# Fitting a nanobody to a DUF2200 protein

How can a binder cover greasy side chains while satisfying the charges beside them? This mostly helical site on a bacterial DUF2200 domain-containing protein mixes hydrophobic residues with lysines and aspartates, which are costly to strip of water without supplying a partner.

Target sequence: MIEHKIFTMNFANIYSLYIKKITKKGRTIDELHDLIYWLTGFDGASLDEILKKQVSFRDFFHIAPALNPERHKIKGSICGIKIESISDPLMKEIRYLDKIVDDLAKGKTLERIKTRL

Starting nanobody: EVQLVESGGGLVQPGGSLRLSCAASGFTSDERVTAWFRQAPGKEREGVSGIDTNSGSTYYADSVKGRFTISSDNAKNTVYLQMNSLRPEDTAVYYCARRDDLGNLLTYPFAADYWGKGTLVTVSS

All structures and binding outcomes here are computational estimates, and none has been measured. Each design makes swaps in the parent sequence, the best nanobody so far.

## Design 1: F110N

Problem: F110, in the binder's CDR3 loop, nestles among target Y18, K21, I78, C79, D98, V101 and D102, and its backbone hydrogen-bonds to K21. What does asparagine do here?

Solution: Predicted binding is reduced. No reliable pose emerges, perhaps because a small amide cannot replace the ring's packing.

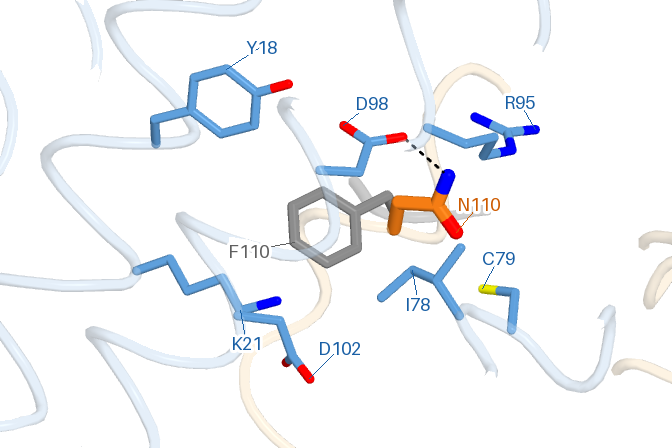
F110N near target Y18, K21 and I78, with the old side chain gray, the new one orange and target residues blue. Here and below, any dashes link polar atoms that lie close in one sampled model; the text counts only contacts that most of the models share.

## Design 2: Y108W

Problem: Y108 in CDR3 lies against target I6, M9, I14, L17 and D98, hydrogen-bonding to Y18 and D98. How does tryptophan compare?

Solution: It underperforms in silico, and its placement is uncertain. The larger ring lacks tyrosine's hydroxyl and may fit poorly.

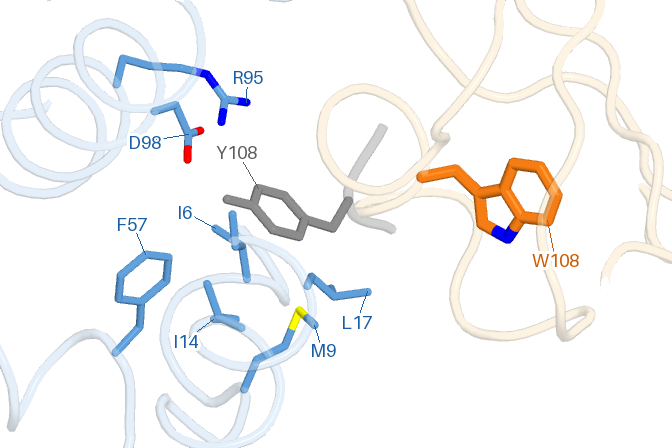
Y108W laid onto the parent's pose, near target I6, I14 and D98.

## Design 3: F110K

Problem: The target neighbors of binder F110 include acidic D98 and D102. What happens with lysine?

Solution: The design is predicted to bind worse and has no dependable pose. Any attraction to the acids probably cannot repay burying a charge and losing the ring.

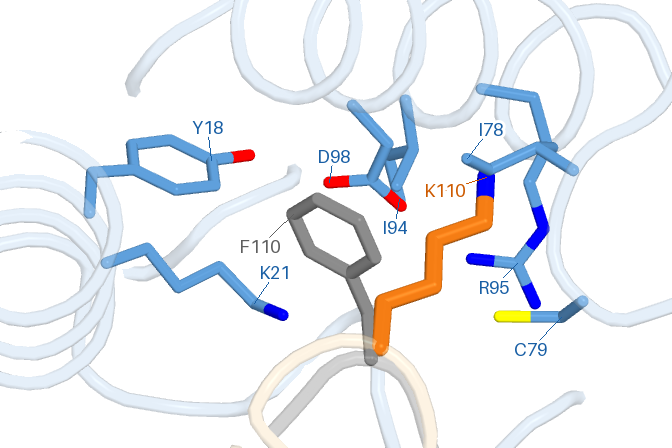
F110K laid onto the parent's pose, near target Y18, K21 and D98.

## Design 4: A112L

Problem: A112 in CDR3 hydrogen-bonds to target K21 through its backbone. Does a leucine side chain matter?

Solution: The calculation disfavors it. With no trustworthy pose the cause is unclear, though bulk might disturb the loop's shape.

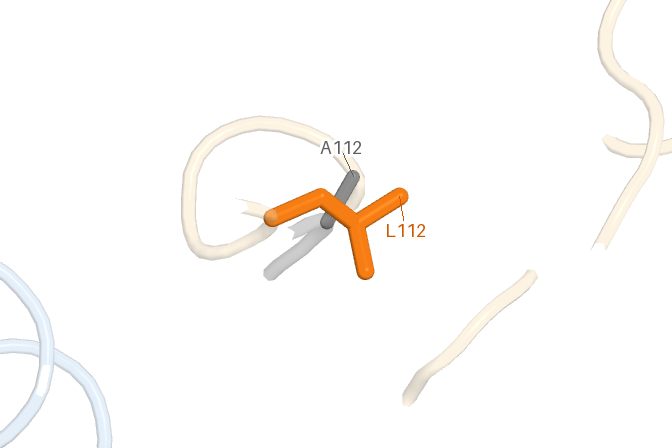
A112L, with no target residue close enough to draw.

## Design 5: T107F

Problem: T107 in CDR3 rests against target K5. What follows from a swap to phenylalanine?

Solution: Predicted binding is greatly improved, and T107F enters the parent sequence. The ring only grazes target K5, I6 and M9, and binder A112 loses its bond to target K21. Extra hydrophobic cover may help, but these contacts do not explain so large a gain.

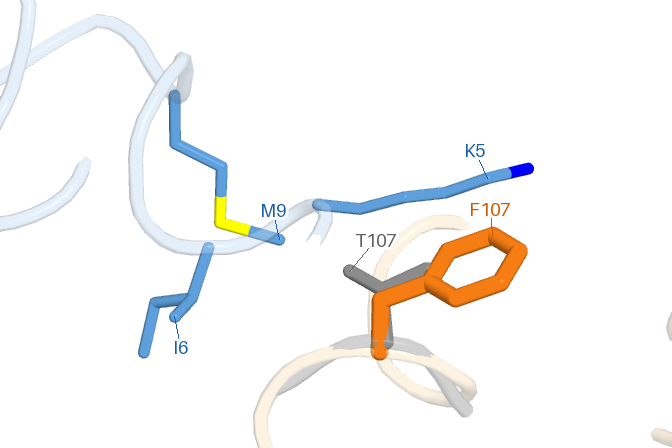
T107F beside target K5, I6 and M9.

## Design 6: A111L

Problem: A111 in CDR3 touches target L17. How does the larger, greasier leucine fare?

Solution: Predicted binding is far weaker. The complex cannot be modelled with confidence, possibly because there is little room against the target helix.

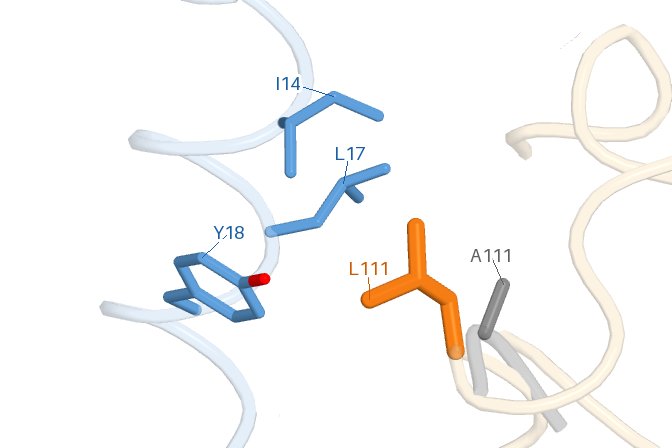
A111L beside target I14, L17 and Y18.

## Design 7: D101E

Problem: In the parent sequence, D101 of CDR3 forms a salt bridge with target K20. What does lengthening it to glutamate do?

Solution: This design is predicted to bind better, so D101E is carried forward. E101 makes no persistent target contact here, leaving the gain unexplained.

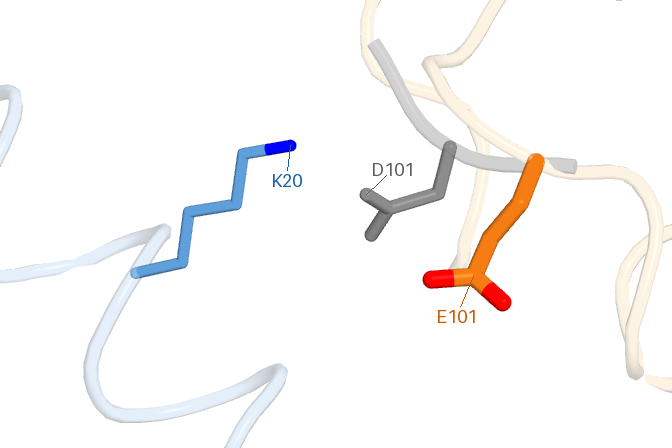
D101E near target K20.

## Design 8: S55T

Problem: S55 in the binder's CDR2 has no lasting target contact. What is the effect of threonine?

Solution: Predicted binding is essentially unchanged, and the parent keeps serine. Threonine also finds no steady partner, so its added methyl probably matters little.

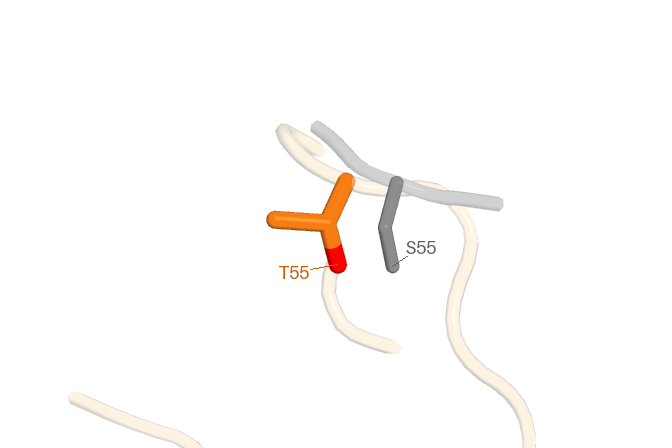
S55T, with no target residue within drawing range.

## Design 9: L102F, Y108F and F110Y

Problem: In CDR3, L102 has no stable target contact, while Y108 and F110 both meet target Y18 and D98. What if 102 and 108 become phenylalanine and 110 becomes tyrosine?

Solution: The combination is strongly disfavored by the calculation and yields no reliable pose. Removing the hydrogen-bonding hydroxyl at 108 or burying one at 110 could be costly, but no swap is isolated.

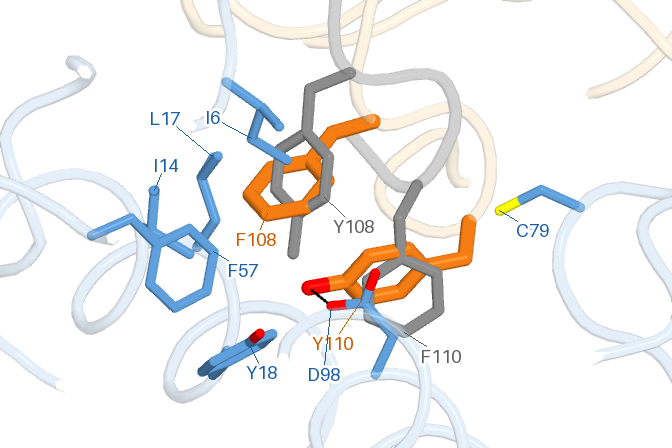
F110Y and Y108F among target L17, Y18, C79 and D98.

## Design 10: F110V

Problem: The ring of binder F110 spans target Y18, I78, C79 and V101. How does valine, also hydrophobic, compare?

Solution: Predicted binding is sharply reduced. Valine keeps the backbone bond to target K21 and touches K21, I78 and D98, but loses Y18, C79, V101 and D102. Hydrophobicity without reach appears insufficient.

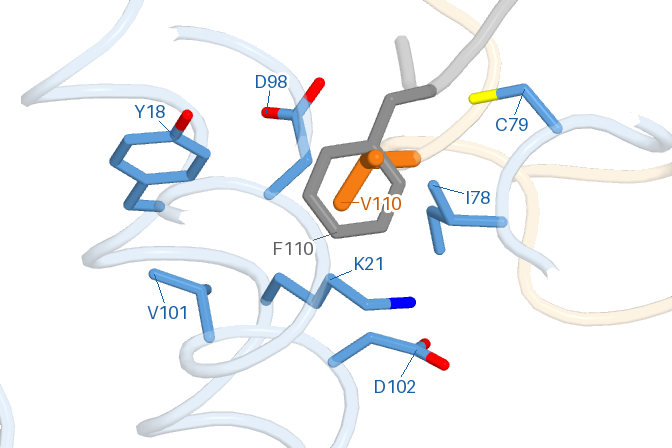
F110V among target Y18, K21, I78 and V101.

## Design 11: Y108L

Problem: Binder Y108 touches aliphatic target residues I6, I14 and L17 while bonding to Y18 and D98. What does leucine do?

Solution: It underperforms by a wide margin in silico, with no convincing pose. The position likely needs the ring, the hydroxyl or both.

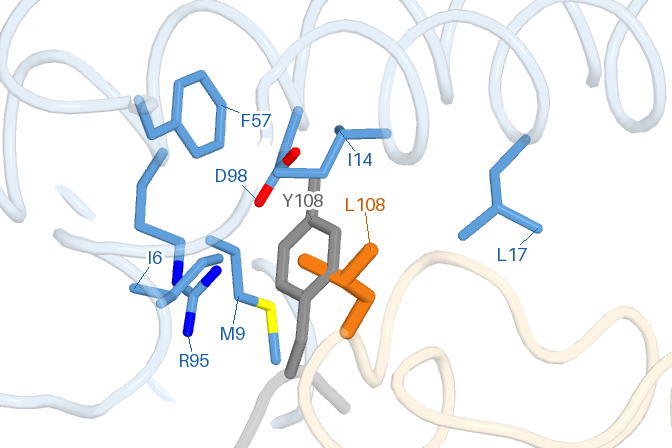
Y108L among target I6, I14, L17 and D98.

## Design 12: R99M, N104E and L106G

Problem: In CDR3, N104 leans on target M9, while R99 and L106 lack steady target contacts. What results from methionine at 99, glutamate at 104 and glycine at 106?

Solution: Predicted binding is stronger, and all three swaps join the parent sequence. E104 still touches target M9 and adds hydrogen bonds to N13 and the N10 backbone. Binder E101 now reaches target L17, and binder Y108 reaches target F57. Glutamate's length may bring its oxygens to these donors, though the other swaps could contribute by reshaping the loop.

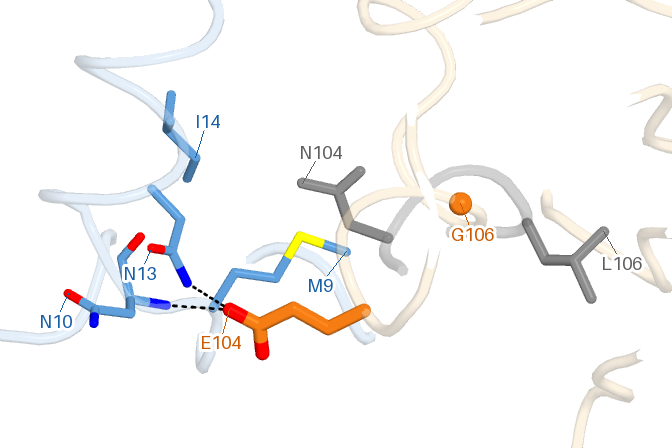
N104E and L106G near target M9, N10 and N13.

## Design 13: E101K, F107W and P109V

Problem: Binder E101 touches target L17 and pairs with K20, F107 meets target K5, and P109 meets target C79. How do lysine, tryptophan and valine, respectively, fare at these CDR3 positions?

Solution: The design is predicted to bind worse. W107 and V109 keep their partners, but K101 has no steady contact, and framework E44 leaves target H4. Repulsion from target K20 is plausible, although the swaps' effects cannot be separated.

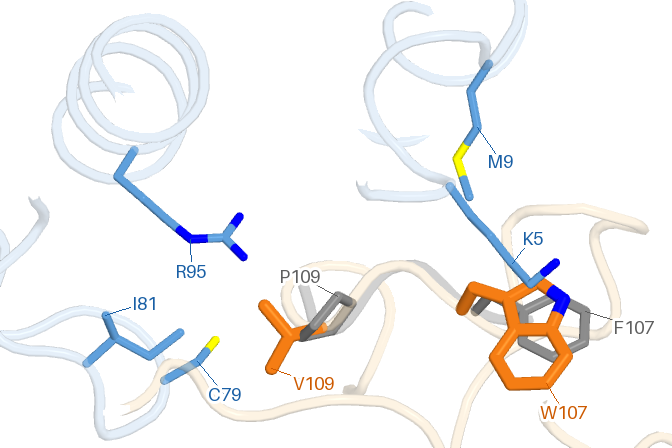
F107W and P109V near target K5, M9 and C79.

## Design 14: P109R

Problem: Binder P109 sits against C79 in a target loop. What changes with arginine?

Solution: Predicted binding is much weaker. Arginine merely brushes target C79 and R95. Binder F110 loses target C79, E104 its bond to target N10, and E44 its contact with target H4. Proline's rigidity may organize CDR3, and a positive charge probably suits the vicinity of R95 poorly.

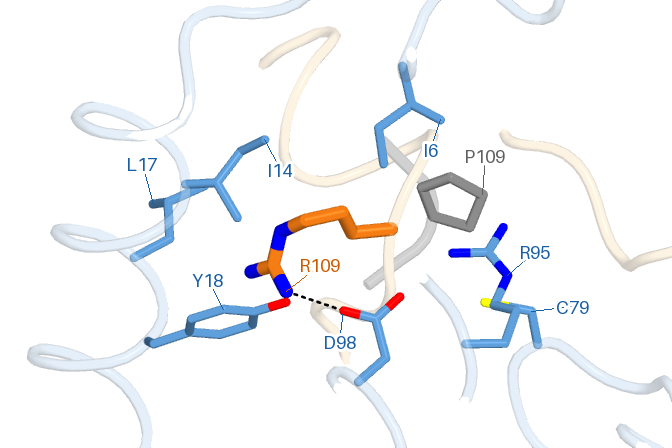
P109R near target C79, R95 and D98.

## Design 15: F110Q

Problem: Binder F110 contacts polar target K21 and D98 as well as nonpolar I78 and V101. How does glutamine fare?

Solution: The calculation heavily disfavors it. Glutamine hydrogen-bonds to target K21 and the D98 backbone, but gives up I78, C79, V101 and D102. Elsewhere, binder E31 and D100 gain salt bridges to target K24 and Q39 settles against target G80, while links to target H4, K5 and N10 disappear. New polar contacts apparently cannot replace aromatic packing.

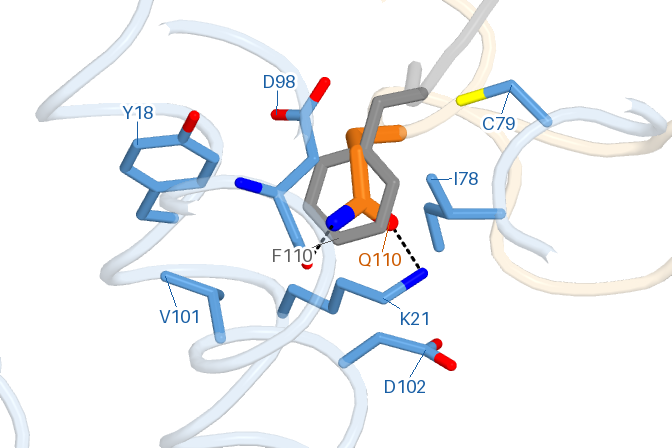
F110Q among target Y18, K21, I78 and D98.

## Design 16: D100F, L105D and Y108F

Problem: In CDR3, D100 pairs with target K20, L105 touches target N13, and Y108 bonds to target Y18 and D98. What happens with aspartate at 105 and phenylalanine at 100 and 108?

Solution: The design is predicted to bind far worse, and its pose is unresolved. The swaps remove a salt-bridging acid, a packing leucine and a bonding hydroxyl, any of which might account for the drop.

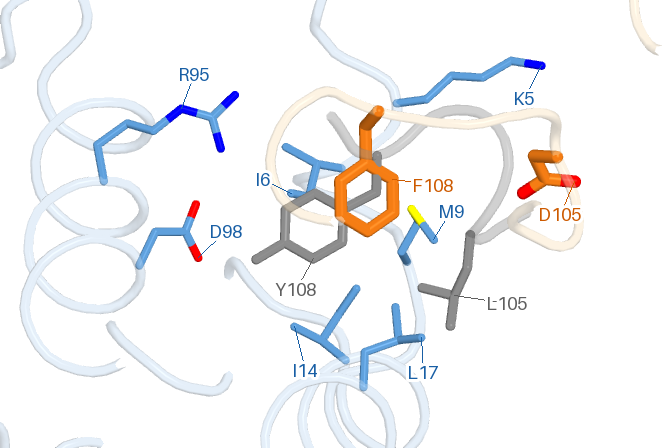
Y108F and L105D near target M9, I14, L17 and D98.

## What this target wants

Design 12 is the best overall. It carries R99M, D101E, N104E, L106G and T107F, and is predicted to bind far better than the starting nanobody, with a confidently modelled interface.

Final nanobody: EVQLVESGGGLVQPGGSLRLSCAASGFTSDERVTAWFRQAPGKEREGVSGIDTNSGSTYYADSVKGRFTISSDNAKNTVYLQMNSLRPEDTAVYYCARMDELGELGFYPFAADYWGKGTLVTVSS

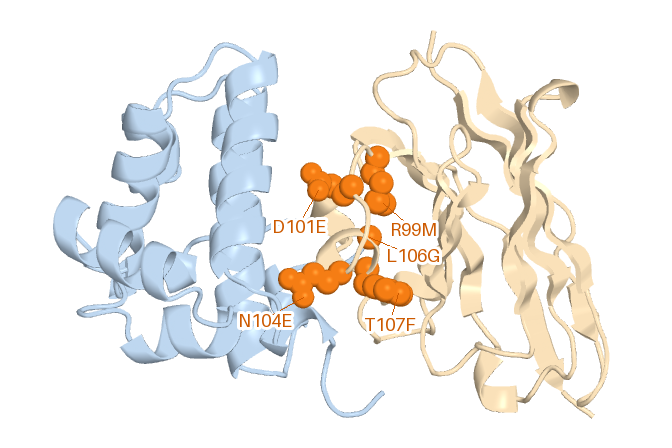
The final complex, with the target pale blue, the binder pale orange and side chains that differ from the start as orange spheres.

The predictions favor an aromatic core in CDR3: tyrosine at 108, which combines hydrophobic packing with bonds to target Y18 and D98, and phenylalanine at 110, which reaches target I78, C79 and V101. Around this core they favor phenylalanine over threonine at 107, proline at 109, and small alanines at 111 and 112.

At the rim, the favored design uses acids: D100 and E101 pair with target K20, D113 with target K24, and framework E44 with target R95. E104 hydrogen-bonds to target N10 and N13, and framework Q39 to the target G80 backbone, though most of these rim positions are not tested individually.

The calculations argue against smaller or polar replacements at 110, leucine or tryptophan at 108, arginine at 109, and added bulk at 111 or 112.